# Mutations of a minibinder against the RskA C-terminal domain

The target was an anti-sigma K factor RskA C-terminal domain-containing protein from Bacillales, possibly a single domain of it: MVIQASRLQQLQKDEVYQVWLIKDDKPVSAGAFVADEQGNGTVIYKMTEEQRKQKWDTMAITLEPSANNKLPQGDIVLSSAL

The starting design was a 71-residue minibinder: GPPRKSVAEVRRRLIERAGLSASELDKHVRLMEDENGEVAFVYILRETDEPTPEQLAEKERLHEIFEEIMQ

Predicted structure:
Amino acid sequence: MVIQASRLQQLQKDEVYQVWLIKDDKPVSAGAFVADEQGNGTVIYKMTEEQRKQKWDTMAITLEPSANNKLPQGDIVLSSAL
Amino acid sequence: GPPRKSVAEVRRRLIERAGLSASELDKHVRLMEDENGEVAFVYILRETDEPTPEQLAEKERLHEIFEEIMQ
């Protein structure tokens, strides 16, 4: 799965944007990225076969103070029904 | 600066300029308002984690059209 988002604010040190796939209010991390100078970011997430077959409810992107979060800690900056 | 554009307006112009149907655009593109009310572009390619050069080129083409609309 490839996800690109635009018009993101510039990040401070150690901050990341983190992508979440959400089903039944349960988030799964789908990778993290930093925004470029133009506010664009791209993440490539290798879905398992089971994840590929699931019907995900929502994709969300949060601004996180650091990488490697297992659950969303920061503000939701974008969200979309899937 | 120019007035803030709505999601509906940006989507209509993107469909028209991309030469796509609404369903073709919606297959991969999501337009939404960010926390400041500005329209954001999200491209989602669910089918692969190894996109072909053609898939990446189509992504960049749509993104460029979006940025032109937002100027």
């Amino acid at each position: 799965m490839v996800i690109q988002a635009s018009r993101l604010q510039q990040l401070q040190k150690d901050e990341v944007y983190q992508v979440w796939l959400i089903k039944d209010d349960k988030p799964v991390s789908a990778g993290a990225f930093v925004a470029d100078e133009q506010g664009n970011g791209t993440v490539i997430y290798k879905m398992t076969e089971e994840q590929r077959k699931q019907k995900w409810d929502t994709m969300a992107i949060t601004l996180e103070p650091s990488a490697n979060n297992k659950l969303p800690q920061g503000d939701i900056v974008l969200s979309s029904a899937l | 600066g120019p007035p803030r554009k709505s999601v509906a307006e940006v989507r209509r112009r993107l469909i028209e300029r991309a030469g796509l149907s609404a369903s073709e655009l919606d297959k991969h593109v999501r337009l939404m308002e960010d926390e400041n009310g500005e329209v954001a572009f999200v491209y989602i390619l669910r089918e692969t984690d190894e996109p072909t050069p053609e898939q990446l080129a189509e992504k960049e083409r749509l993104h460029e059209i979006f940025e032109e609309i937002m100027q």

The site comprised the target's N-terminal strand (M1 to S6), the following loop (R7 to Q9) and nearby residues including M59, D75, L78 and L82. Every structure and binding outcome described here was computed, not measured. Each round mutated the best design so far, called the parent. The starting design could not be placed reliably on the target.

## Round 1: Y43E

Y43, in the binder's second strand, had no assignable contacts. Carrying Y43E, the binder formed a weaker predicted interaction than the parent. Its placement remained uncertain, leaving the decline unexplained, and the mutation was dropped.

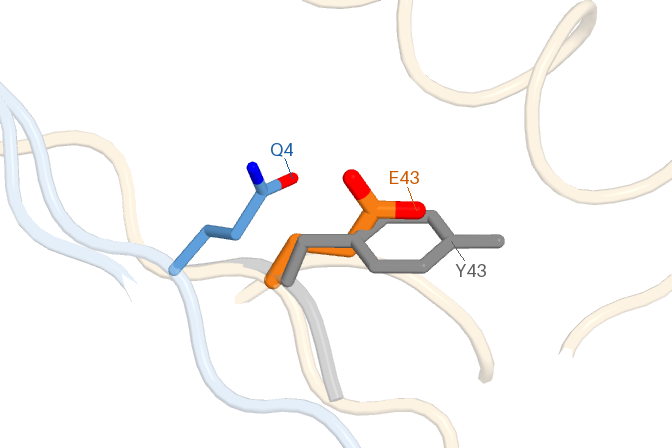
Y43E with target Q4, showing the old side chain in gray, the new one in orange and target residues in blue. Here and below, any dashes link polar atoms that lie close in one sampled model; the discussion ignores those that don't recur across predictions.

## Round 2: D49Q

This mutation neutralized a binder loop residue with no established partner. In the D49Q variant, the modelled interaction was weakened. No dependable pose emerged to show why, and D49 was retained.

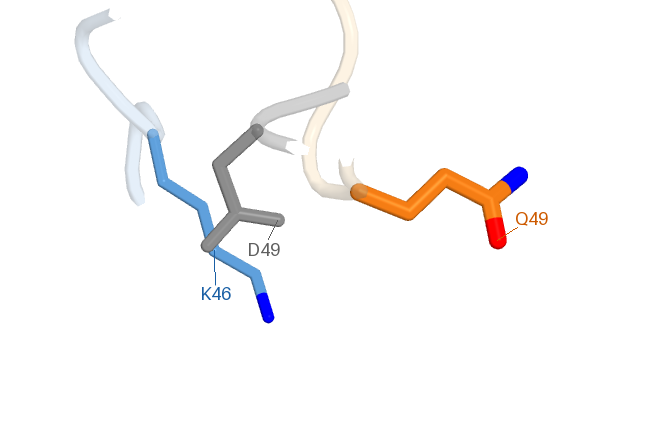
D49Q with target K46, the old binder laid onto the new pose.

## Round 3: E47Q

E47 was another acidic loop residue without known contacts. Once E47Q was introduced, the design became a weaker predicted binder. It still lacked a defined position on the target, so the parent stood.

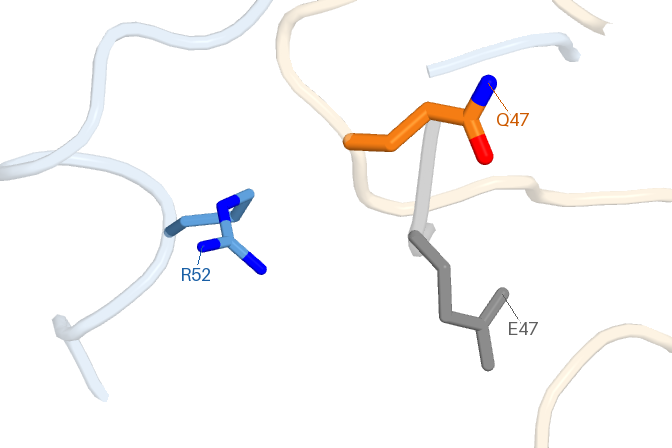
E47Q with target R52.

## Round 4: L45V and E67I

Neither L45 in the binder's second strand nor E67 in its third helix had identifiable partners. Introducing L45V and E67I gave a decline in predicted binding. With the pose unresolved, neither could be singled out, and both were discarded.

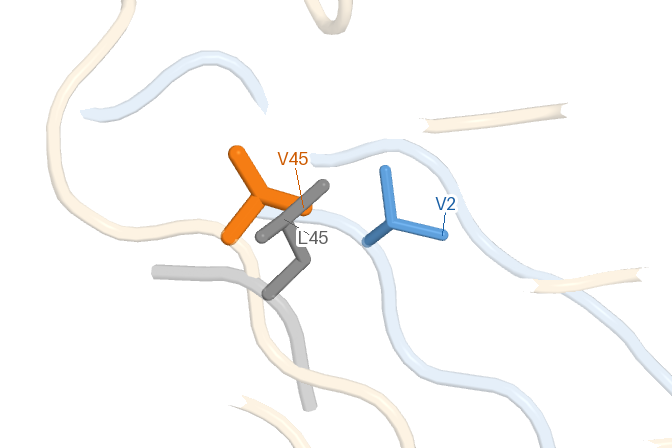
L45V with target V2.

## Round 5: E35K

E35, in the loop between the binder's strands, likewise had no assignable contacts. The change was E35K, and the computed hold on the target became far tighter. The binder now adopted a defined pose, although K35 only grazed target Q9. Reversing the charge may have suited the nearby surface, but so slight a contact did not explain the gain. This variant became the parent.

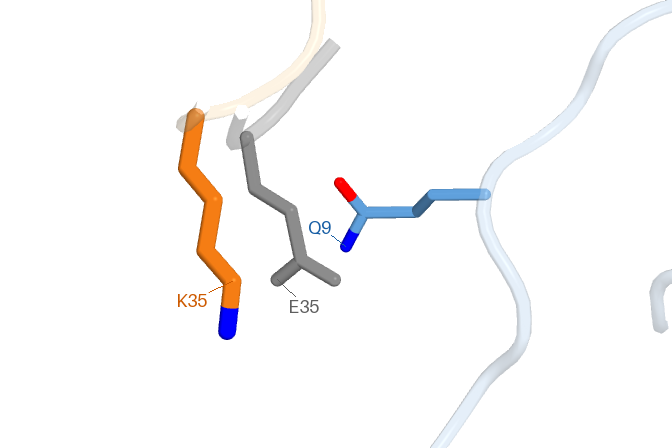
E35K with target Q9, the old binder laid onto the new pose.

## Round 6: A40Q and T48W

Binder A40, in the second strand, rested against target L8, while loop residue T48 formed a backbone hydrogen bond with target M1. With A40Q and T48W made, binding was expected to be far poorer. The pose became unreliable. Either larger side chain might have crowded its end of the interface, and neither was kept.

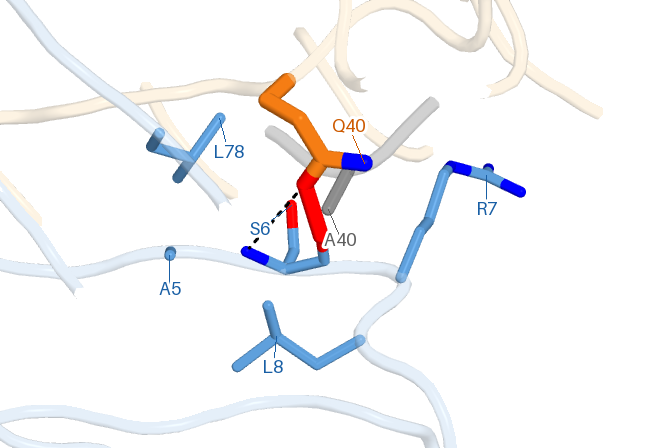
A40Q with target A5, S6, R7, L8 and L78.

## Round 7: E67W

Binder E67 lay against target R7 and formed a salt bridge with it. Carrying E67W, the binder formed a far weaker predicted interaction than the parent. Tryptophan still touched R7 but could not pair with its charge. Binder E38 took over the salt bridge, M32 shifted from target V77 to S79 and S80, and I44 left target I3. The replacement bridge apparently did not compensate, and E67 stayed.

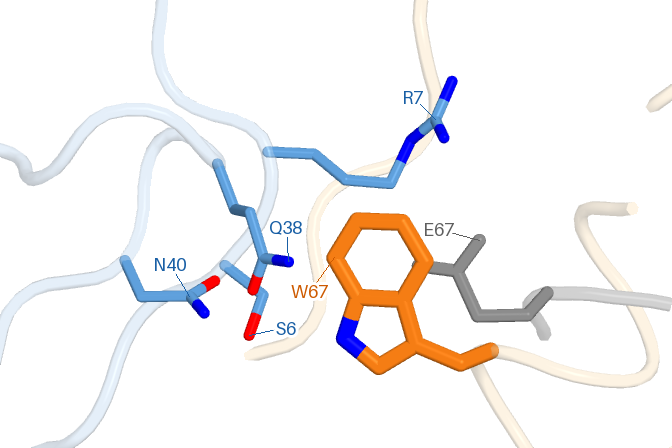
E67W with target S6, R7, Q38 and N40.

## Round 8: I44M

I44, in the binder's second strand, contacted target I3 and M59. In the I44M variant, the modelled interaction was strengthened. Methionine kept both partners and also reached target M1, suggesting that a longer, flexible side chain fitted this hydrophobic patch better. Binder E33 gained a backbone hydrogen bond with target V77, although E67 lost its packing against target R7. I44M was carried forward.

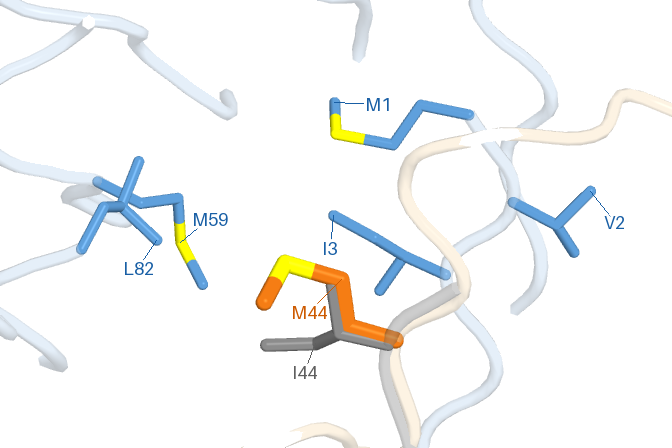
I44M with target M1, V2, I3, M59 and L82.

## Round 9: K35E and Y43N

In this parent, binder K35 touched target L63, and Y43 shared a backbone hydrogen bond with target Q4. Once K35E and Y43N were introduced, the design became a far weaker predicted binder. It could no longer be positioned with confidence. Undoing the round 5 mutation was a plausible cause, but asparagine is also a poor strand former. The parent was retained.

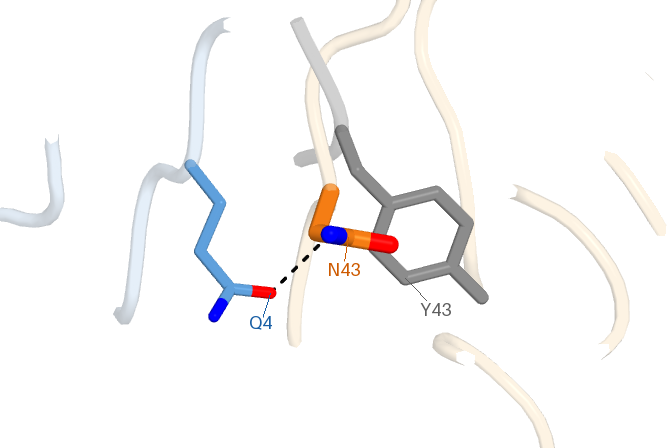
Y43N with target Q4.

## Round 10: F41I

F41, in the binder's second strand, was hydrogen-bonded to target S6 through the backbone. Introducing F41I gave a large decline in predicted binding. Isoleucine kept that bond and added packing against S6. Binder V42, Y43 and L45 gained contacts, but M32, M44 and R46 lost target I61, I3 and L82, respectively. This rearrangement of hydrophobic packing may have been costly, and the mutation was rejected.

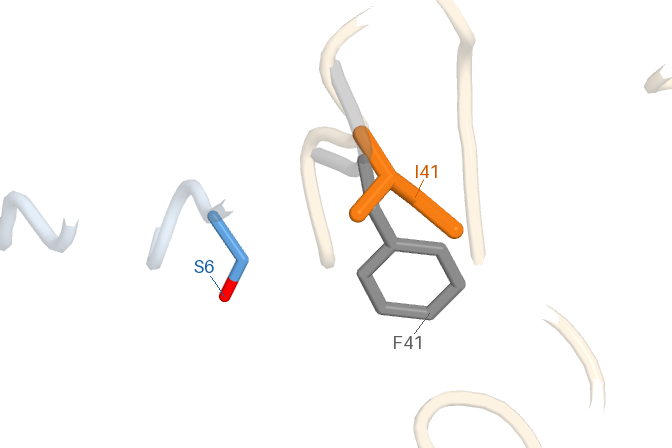
F41I with target S6.

## Round 11: F41A

The change was F41A, removing the ring from the same S6-bonded position. The computed hold on the target became far looser. The backbone bond survived, but binder M32 and M44 again lost target I61 and I3, and E33 lost its bond to target V77. The similar shifts suggested that side chain 41 influenced how the strand was seated. The parent was unchanged.

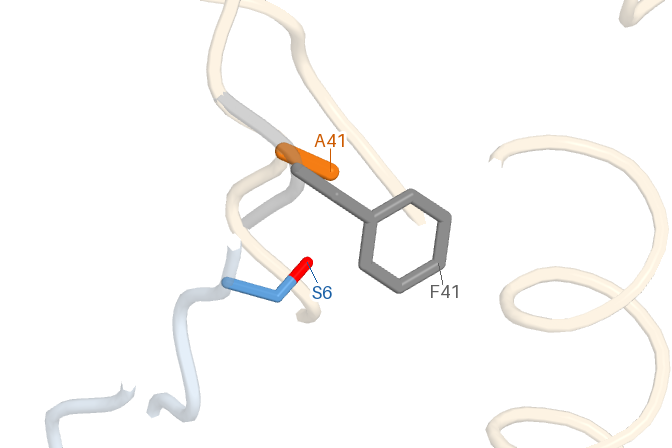
F41A with target S6.

## Round 12: F41M and K59M

Binder F41 held its backbone bond to target S6, while K59, in the third helix, only brushed target Q4. With F41M and K59M made, binding was expected to be better. M41 preserved the bond, and binder M59 settled against target V2 and Q4, with a backbone hydrogen bond to Q4. Binder K35 formed a salt bridge with target D75, and V42 and F66 reached target A5 and S6, while R30 and M32 lost some contacts.

An uncharged methionine at binder position 59 plausibly covered the target strand better, and M41 may have supplied support that isoleucine and alanine could not. Neither was tested alone, and both were carried forward.

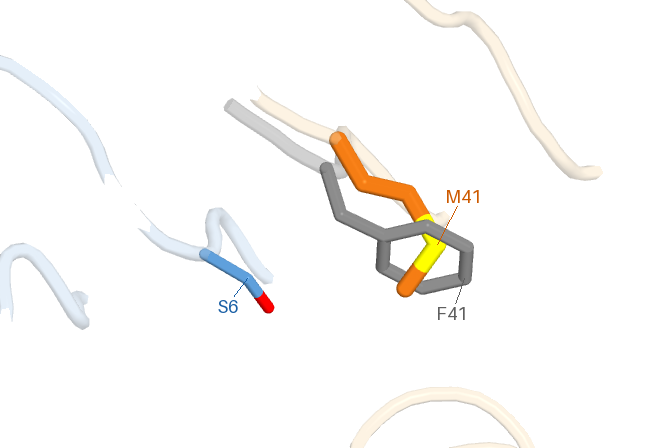
F41M with target S6.

## Round 13: N36R and Y43K

Binder loop residue N36 made only glancing contact with target Q9, and Y43 was backbone-bonded to target Q4. Carrying N36R and Y43K, the binder formed a predicted interaction that roughly matched the parent's. R36 found no stable partner. K43 kept the backbone bond and added packing and a hydrogen bond with Q4, while binder M59 lost its bond to Q4. These changes may have offset one another, and the parent was kept.

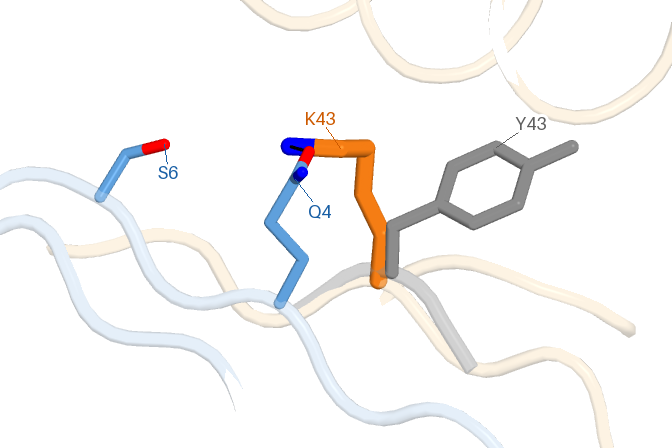
Y43K with target Q4 and S6.

## Round 14: E67D

Binder E67 was both packed against and salt-bridged to target R7. In the E67D variant, the modelled interaction was weakened. Aspartate kept the charge but made no persistent contact, probably because it was too short. Binder E38 again paired with R7, and H63 engaged target Q4 as binder M59 lost its bond there. Glutamate was retained.

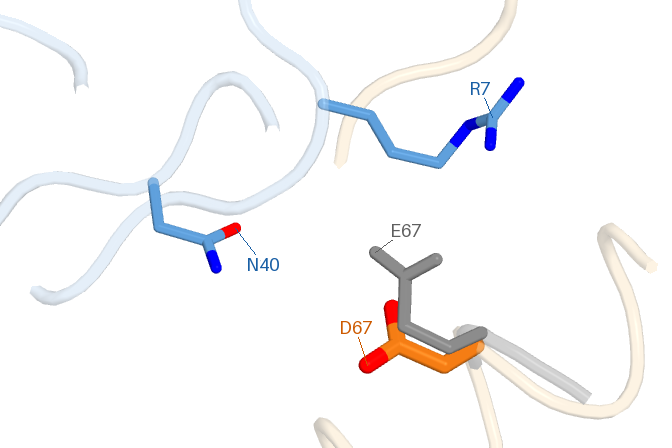
E67D with target R7 and N40.

## Round 15: P51Y

Binder P51, in the loop before the third helix, sat against target V2. Once P51Y was introduced, the design became a weaker predicted binder. Tyrosine contacted target M1 and V2 and hydrogen-bonded to the M1 backbone, and binder D49 gained a salt bridge with target R52. However, binder T48 and M59 lost their bonds to target M1 and Q4. The ring may have displaced the end of the strand pairing, and it was not adopted.

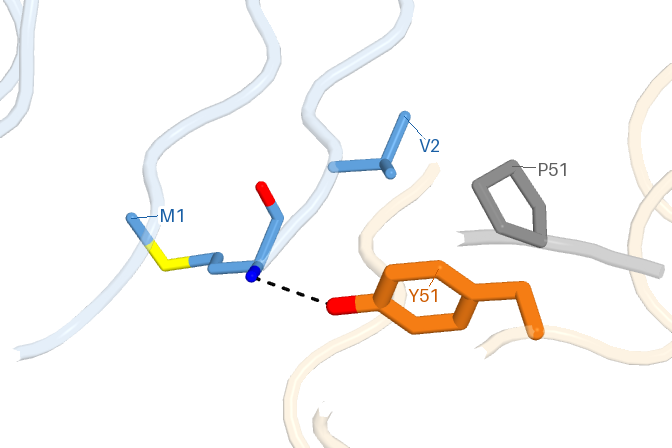
P51Y with target M1 and V2.

## Round 16: A40Y and P51F

Binder A40 and P51 contacted target L8 and V2, respectively. Introducing A40Y and P51F gave a large decline in predicted binding. No reliable pose remained. Crowding was consistent with the earlier enlargements at both positions, though the two effects could not be separated. Both mutations were discarded.

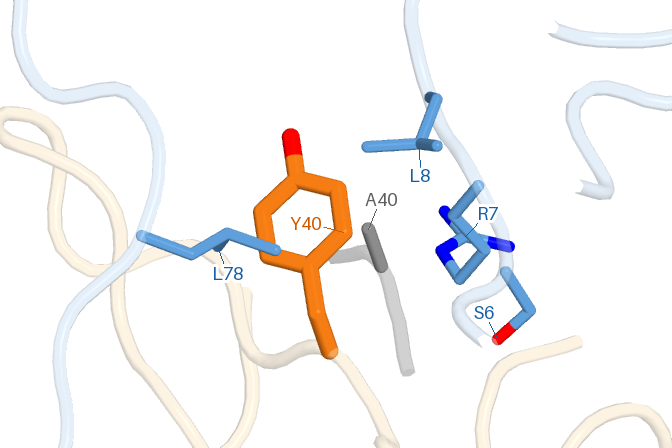
A40Y with target S6, R7, L8 and L78.

## The best design

The best design came from round 12 and carried E35K, F41M, I44M and K59M. It had a confidently modelled interface and far better predicted binding than the start.

Its sequence was: GPPRKSVAEVRRRLIERAGLSASELDKHVRLMEDKNGEVAMVYMLRETDEPTPEQLAEMERLHEIFEEIMQ

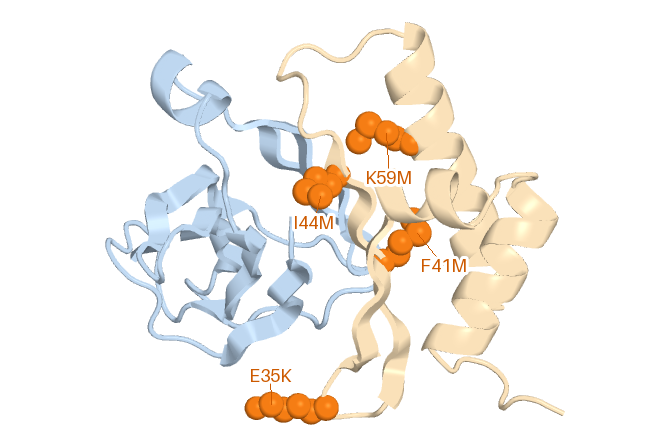
The final complex, with the target in pale blue, the binder in pale orange and side chains differing from the start as orange spheres.

## What the predictions favored

The predictions favored a binder strand paired with the target's N-terminal strand, with binder M41, Y43, L45 and T48 backbone-bonded to target S6, Q4, V2 and M1. Hydrophobic side chains accompanied this pairing: binder V42 against target I3, A5 and L78, and a flexible M44 against target I3, M59 and L82. From the helix, binder M59 covered target V2 and Q4, while F66 and M70 flanked target R7.

The favored charges were lysine at binder position 35, near target D75, and glutamate at 67, which offered both the charge and the reach for target R7. Position 41 accommodated phenylalanine, or methionine alongside K59M, and position 43 tolerated lysine alongside N36R.

The models argued against isoleucine or alanine at binder position 41, tryptophan or aspartate at 67, and an aromatic ring in place of P51. Enlarging A40 or T48 also fared badly, though only in paired mutations. Extra contacts at a mutated residue did not ensure better predicted binding when backbone bonds or hydrophobic packing were lost elsewhere.